Student: The target is the peptidase S26 domain-containing protein from Actinomycetes bacterium.

Target sequence: MYVRLHCVRLFSTVNVEGPSMAPTFIPGDQLYVRWFSRKGAKASALAVNSIVILERDEQPGVFYIKRITQIAAEGIWVKSDNPKGTDSTTWGWLPPHAVKAKYLFRTKKAPRD

Starting minibinder: QNASDYSPEEKEEIVREILIRNYEYLVKFIAKNTDDPPVEDAAEEIKRELDEFLEEYLESQDDEYFERLLEADEAVKKAAEELDKQDV

Co-folded model of the target and the binder:
């Protein structure tokens, strides 16, 4: 599910649509997330190893699911769990406000093969 | 109902009431709609997140947070009514 229609709720489900978080999440998984304000997260609300929903300033309207691997003065460093996924190795450090939501738990687990 | 219609103390009370309603609805929703995490574990995470949201609001006094909560509360009231109908 895309995030564009979500800004009213504090919590929602989102559907995993791409392979970038495999094997942790695969397409068809449904996740439960908590949304930050429209201004995005503050660094103090973020933690290493958490999984987040990102919107980059460079691509408004495009949302990614990634794992935070570092938090530093430069911002946050994020990684795809799939080695082939696009992440901070391409984008560099992201500002904390790029984080729009945080993952809490999975509500639907798609069949694994 | 705009944020400017309320004192800071009134807004805090309203925020706390809304968060309690959100918690109650979300626990019911999870109990009905998920079989992966035990509902008790999910409820604990939801409570922790709502406590963090309250702290973010109290620290900032940001009217955008307050107005989002008013909108979310209306949506939660409707969703809670629908969820209760399914139990009958």
């Amino acid at each position: 599910m895309y995030v564009r229609l979500h800004c009213v709720r504090l919590f929602s489900t989102v559907n995993v649509e791409g392979p970038s978080m495999a094997p942790t999440f695969i397409p068809g998984d449904q996740l439960y997330v908590r949304w930050f304000s429209r201004k995005g997260a503050k660094a103090s609300a973020l933690a290493v190893n958490s999984i987040v929903i990102l919107e980059r300033d460079e691509q408004p309207g495009v949302f990614y699911i990634k794992r935070i691997t570092q938090i530093a003065a430069e911002g946050i460093w994020v990684k795809s769990d799939n080695p082939k996924g696009t992440d901070s190795t391409t984008w560099g450090w992201l500002p904390p406000h790029a984080v729009k939501a945080k993952y809490l738990f999975r509500t639907k687990k798609a069949p694994r093969d | 109902q705009n944020a400017s219609d309320y004192s800071p103390e009134e807004k805090e009370e309203i925020v706390r009431e809304i968060l309690i309603r959100n918690y109650e609805y979300l626990v019911k929703f999870i109990a009905k709609n998920t079989d992966d995490p035990p509902v008790e574990d999910a409820a604990e995470e939801i409570k922790r997140e709502l406590d963090e949201f309250l702290e973010e609001y109290l620290e900032s006094q940001d009217d955008e947070y307050f107005e989002r909560l008013l909108e979310a509360d209306e949506a939660v009231k409707k969703a809670a009514e629908e969820l209760d109908k399914q139990d009958v």

All structures and binding effects here are computed predictions, not measurements. Does T34V/E49F disrupt the binder's association with the target?

Tutor: Yes, association is predicted to weaken, so the start remains the working design. Binder Glu49 lies against target Phe11 and Leu104 and forms salt bridges with target Arg34 and Lys102, while binder Thr34 only grazes the surface. Phenylalanine cannot make those bridges, which may explain the loss, but the variant has no reliable pose and the swaps come together.

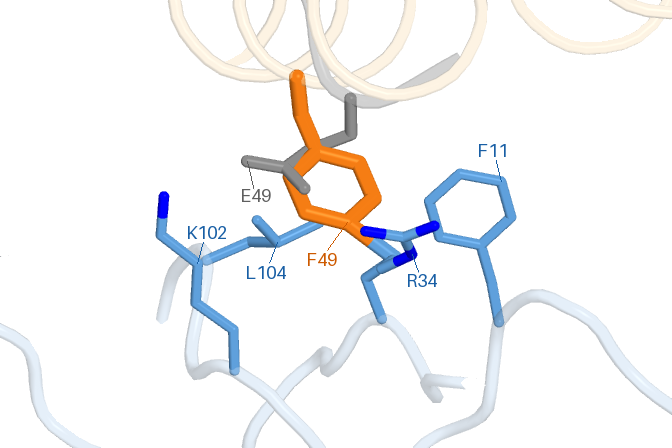
E49F near target Phe11, Arg34, Lys102 and Leu104, with the old side chain gray, the new one orange and target residues blue. Throughout, dashed lines are the polar contacts of just the one model drawn; the text counts only contacts that most of the models share.

Student: Predict the consequence of S60Y/E71F for target engagement.

Tutor: Probably no change. Binder Ser60 and Glu71 have little contact with the target, whereas the new tyrosine reaches target Lys42 and the phenylalanine meets target Val8. Binder Phe29 meanwhile leaves target Tyr32. The extra bulk brings no net benefit, and neither swap is kept.

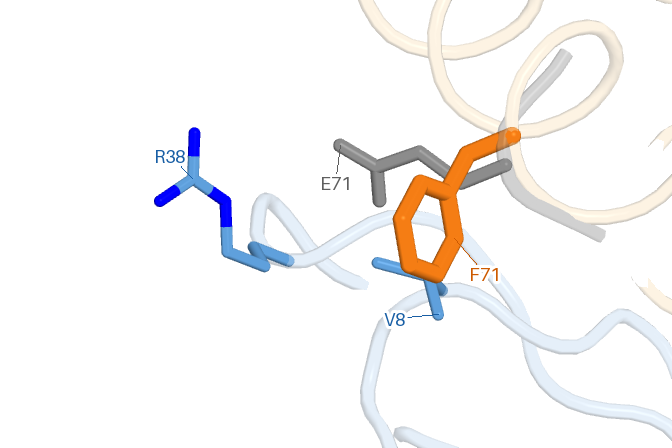
E71F beside target Val8 and Arg38.

Student: How would binding shift if the binder took on F29G?

Tutor: It would probably not shift. Glycine removes the first-helix ring that rests on target Tyr32, and binder Glu52 loses its salt bridge to target Arg34. Both contacts appear dispensable, though the working design keeps Phe29.

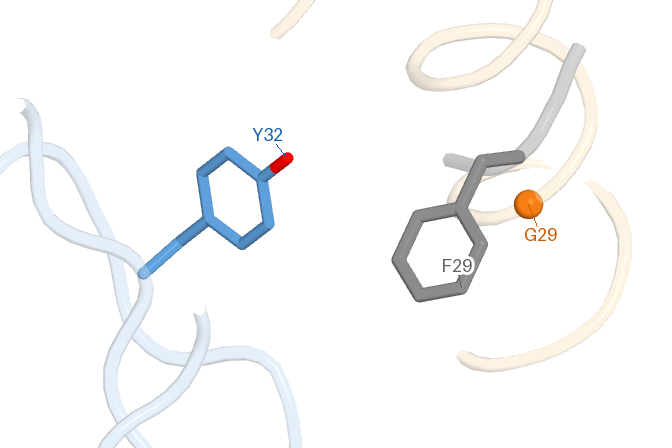
F29G beside target Tyr32.

Student: Should I prioritize E49R when choosing which binders to make?

Tutor: No, predicted binding falls. This time position 49, in the binder's second helix, changes alone. Arginine puts a positive charge where glutamate pairs with target Arg34 and Lys102, so repulsion is a reasonable inference, although the variant cannot be placed with confidence. Glu49 stays.

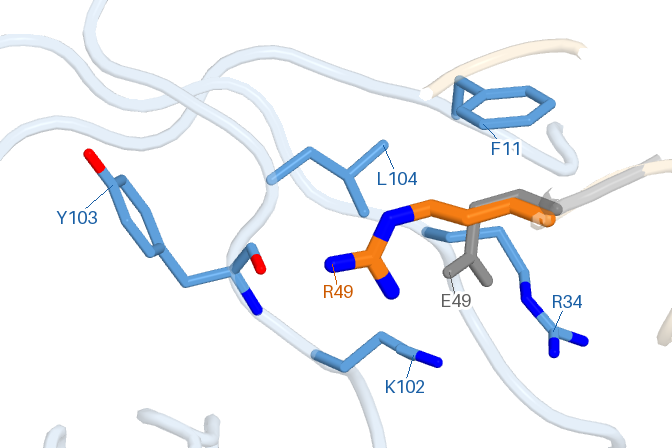
E49R laid onto the earlier design's pose, near target Phe11, Arg34, Lys102 and Leu104.

Student: Is the L26N variant a stronger binder than the working design?

Tutor: Yes, it is predicted to be far stronger, and it becomes the working design. Leu26, in the binder's first helix, sits against target Phe11 and Tyr32. Asparagine still touches Phe11 and adds a hydrogen bond to Tyr32, plausibly satisfying a polar group that leucine can only cover. Packing also spreads: binder Asn22, Ile30 and Glu45 now meet target Leu10, Tyr32 and Phe105, respectively.

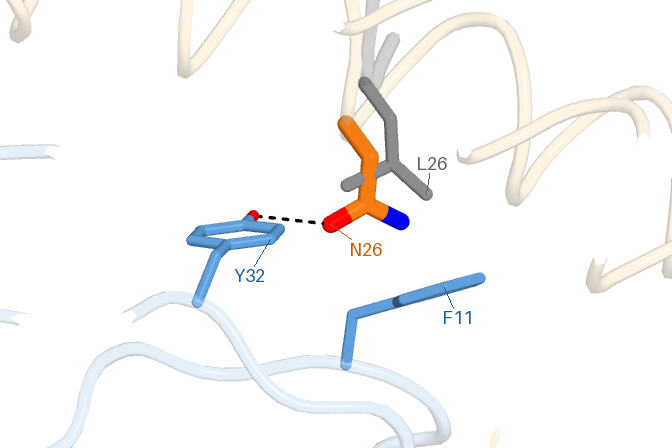
L26N with target Phe11 and Tyr32.

Student: Give a verdict on T34P: tighter, looser, or same binding?

Tutor: Looser, by prediction, so threonine stays. In the working design, the binder's loop residue Thr34 rests on target Thr107, and proline holds no lasting contact. Binder Glu56 also loses its bridge to target Arg34, though binder Glu49 gains packing there. Proline's restricted backbone may suit this loop poorly.

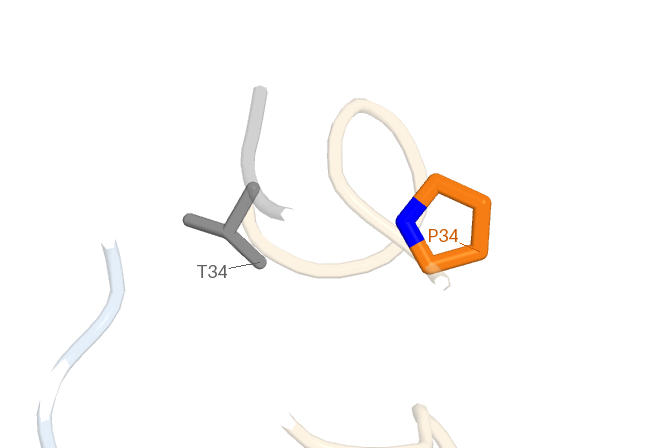
T34P with the old binder laid onto the new pose and no target residue near enough to draw.

Student: Does I46W disrupt association?

Tutor: Yes, severely in the prediction, and the swap is dropped. Ile46, in the binder's second helix, fits against target Phe11. Tryptophan is also hydrophobic but much larger, so it may crowd the helix away from the target's strands. Without a trustworthy pose, that remains a guess.

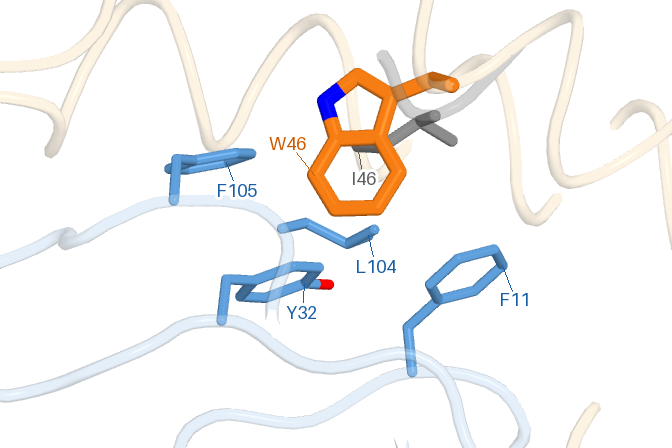
I46W among target Phe11, Tyr32, Leu104 and Phe105.

Student: What do you predict R68E does to engagement?

Tutor: It probably strengthens it, and the swap joins L26N in the working design. Arg68, in the binder's third helix, hydrogen-bonds to the backbone of target Val8 and Arg9. Glutamate instead settles against target Ser37 and Arg38, hydrogen-bonding to the serine and to the arginine's backbone. Binder Asp62 also gains a salt bridge to target Lys39. An acid seems a better match for this positively charged loop.

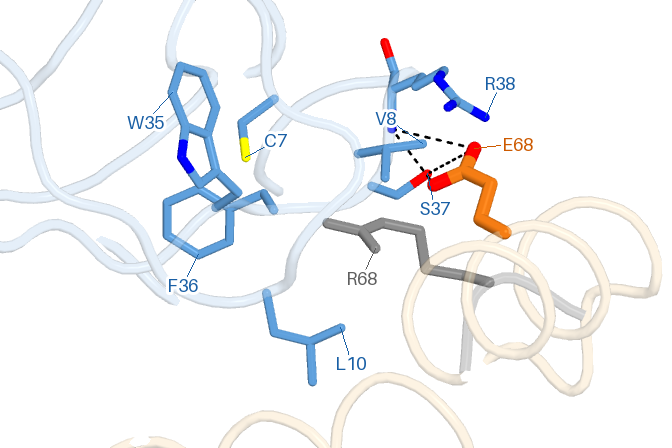
R68E with target residues including Val8, Ser37 and Arg38.

Student: How would binding shift with N26F/D62E?

Tutor: It would likely weaken a great deal, so neither is kept. Binder Phe26 touches target Phe11 and Tyr32 but lacks asparagine's hydrogen bond. In a binder loop, Glu62 loses the salt bridge that Asp62 makes with target Lys39, despite having the same charge. Either loss could matter, and this variant cannot separate them.

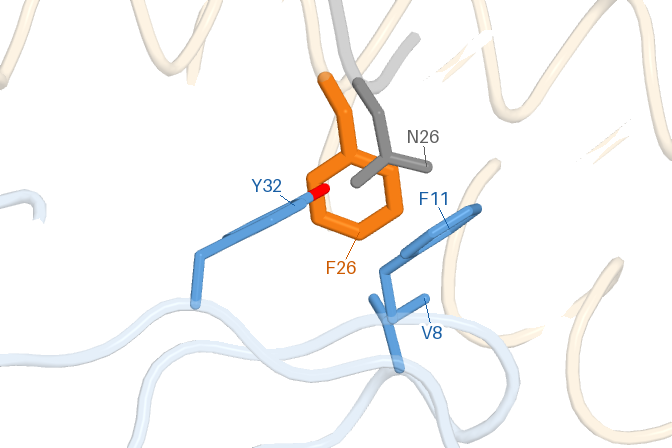
N26F near target Val8, Phe11 and Tyr32.

Student: Should I prioritize N26L?

Tutor: No, expected binding falls sharply, and binder Asn26 stays. Restoring leucine preserves packing against target Phe11 and Tyr32 but removes the hydrogen bond to the tyrosine. Binder Ile30 and Glu45 lose their packing against target Tyr32 and Phe105, and binder Glu68 loses its hydrogen bond to target Ser37. Since this swap comes alone, it suggests that hydrophobic contact here is no substitute for the polar one.

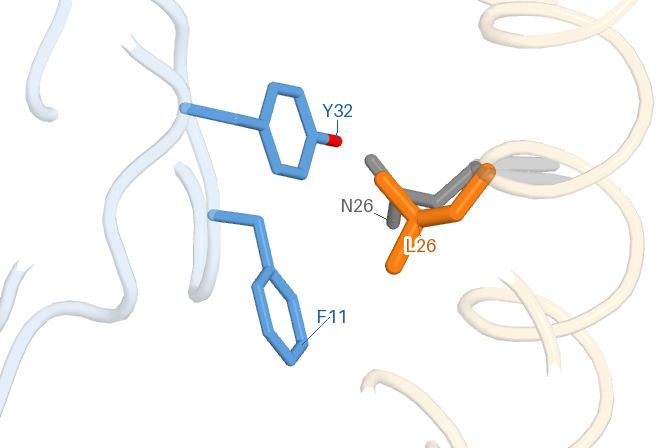
N26L with target Phe11 and Tyr32.

Student: Is the S60D variant stronger than the working design?

Tutor: No, it is predicted to be equivalent and is not carried forward. Binder Ser60 only brushes target Lys42, while aspartate forms a salt bridge with it. Such a pair may gain little over what both charges already get from water.

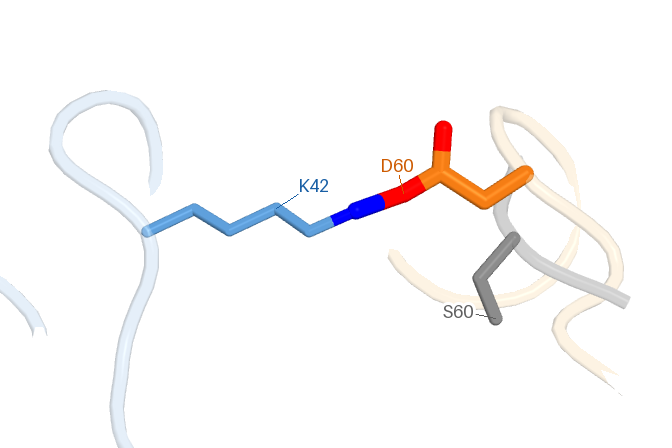
S60D beside target Lys42.

Student: Your verdict on F53D: tighter, looser, or the same?

Tutor: The same, as modelled, so the working design stands. Phe53, in the binder's second helix, leans on target Leu10 and Arg34. Aspartate trades that packing for a salt bridge to Arg34, while binder Glu56 loses its own bridge to that arginine and binder Glu45 leaves target Leu104. The gains and losses may cancel.

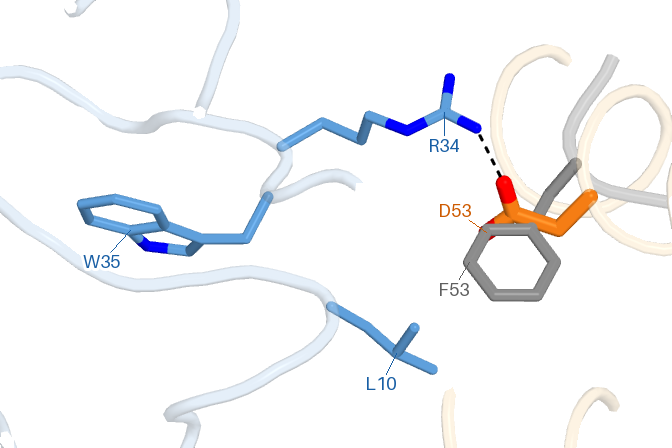
F53D near target Leu10, Arg34 and Trp35.

Student: Does N26H/V27T disrupt association?

Tutor: No, predicted association is unaffected, and the pair is not adopted. Histidine retains asparagine's packing and its hydrogen bond to target Tyr32, and also reaches target Val8. Binder position 27 has no stable contact either way. Elsewhere, binder Glu68 gains a bridge to target Arg9 and binder Phe29 leaves target Thr13. A ring seems acceptable at binder position 26 if it can bond to the tyrosine.

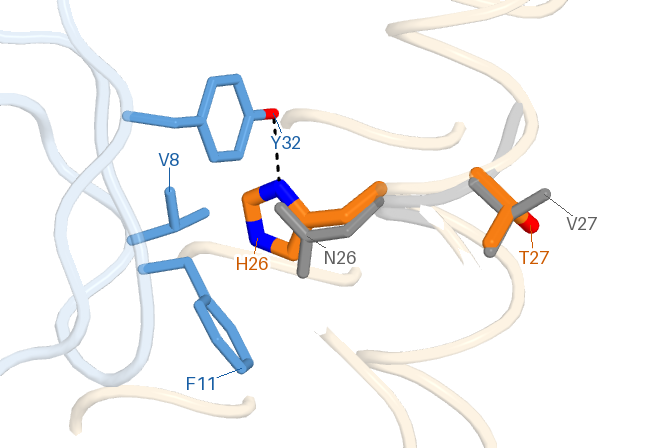
N26H/V27T with target Val8, Phe11 and Tyr32.

Student: Predict the consequence of N26K.

Tutor: Probably much weaker engagement, so asparagine remains. Lysine still lies against target Phe11 and Tyr32, but its hydrogen bond goes to the Phe11 backbone, and its positive charge sits near target Arg9. Binder Ile46 gains contact with Tyr32 as binder Phe29 loses it, and binder Glu68 loses its bond to target Ser37. Polarity alone appears insufficient, and both the bonding partner and the charge may matter.

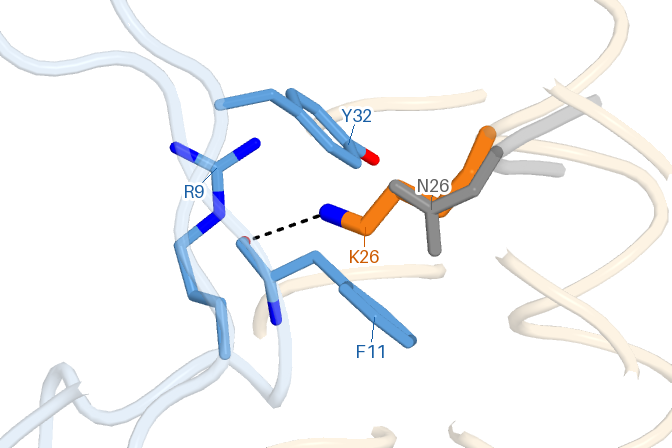
N26K near target Arg9, Phe11 and Tyr32.

Student: How would binding shift if the binder took on E45I/F53I?

Tutor: It would probably strengthen, and both second-helix swaps enter the working design. Each isoleucine keeps its predecessor's partners: target Leu104 and Phe105 for binder position 45, and target Leu10 and Arg34 for position 53. Binder Ala72 gains contact with Leu10, while binder Asn26 loses packing against target Tyr32 but keeps the hydrogen bond. Isoleucine plausibly suits the hydrophobic Leu104 and Phe105 better than glutamate does, but neither swap can be credited alone.

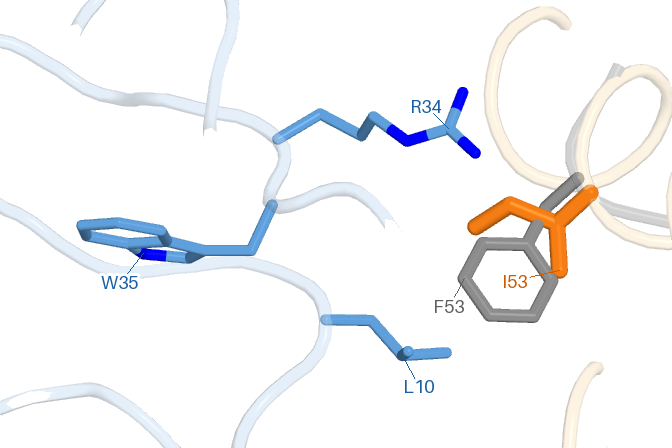
F53I near target Leu10, Arg34 and Trp35.

Student: Should N26E be a priority?

Tutor: There is no particular reason, as computed binding is unchanged and asparagine stays. Glutamate keeps the contact with target Phe11 and the hydrogen bond to target Tyr32, and adds a salt bridge to target Arg9. Binder Ile46 and Ala75 pick up contacts, while binder Asn22 leaves target Leu10. Again, the tolerated side chain is one that bonds to Tyr32.

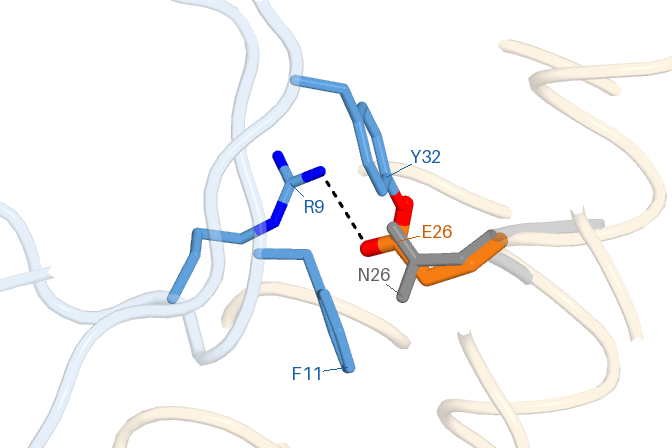
N26E with target Arg9, Phe11 and Tyr32.

Student: Is the E52R variant a stronger binder than the working design?

Tutor: No, it is predicted to be equivalent, and it is not kept. Binder Glu52 bridges to target Arg34 and Lys102. Arginine gives that up and brings a like charge near Lys102, while binder Ile46 gains contact with target Phe105. The contacts do not explain why this reversal is tolerated when E49R is not.

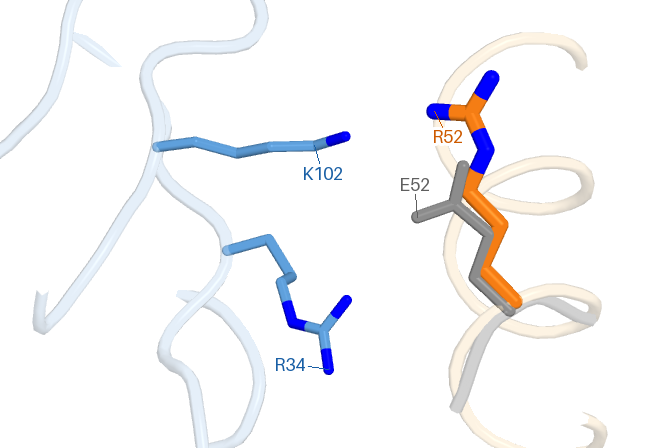
E52R beside target Arg34 and Lys102.

Student: Which design ranks best overall?

Tutor: The one carrying L26N/E45I/F53I/R68E. It is predicted to bind far better than the start, and its interface is modelled with confidence.

Final sequence: QNASDYSPEEKEEIVREILIRNYEYNVKFIAKNTDDPPVEDAAEIIKRELDEILEEYLESQDDEYFEELLEADEAVKKAAEELDKQDV

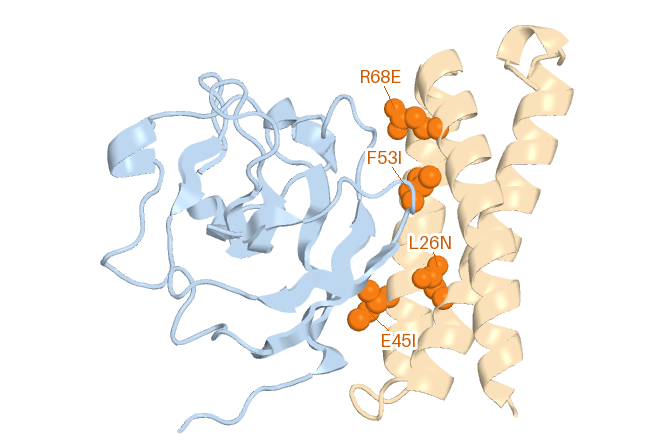
The whole final complex, with the target pale blue, the binder pale orange and side chains that differ from the start as orange spheres.

Student: So what does this target want from a binder?

Tutor: Most clearly, the predictions favor a side chain at binder position 26 that touches target Phe11 and hydrogen-bonds to target Tyr32. Asparagine does this, as do glutamate and, alongside V27T, histidine. They also favor binder Glu49 facing target Arg34 and Lys102, and binder Glu68 at the target loop holding Ser37 and Arg38. For packing, they favor moderate hydrophobic side chains: binder Ile46 against target Phe11, and binder Ile45 and Ile53, taken as a pair, against target Leu104, Phe105 and Leu10.

Binder positions 29, 52, 60 and 71 look more forgiving, and an extra contact or salt bridge need not help. The predictions argue against leucine, lysine and possibly phenylalanine at binder position 26, proline at 34, tryptophan at 46, and giving up the acid at 49.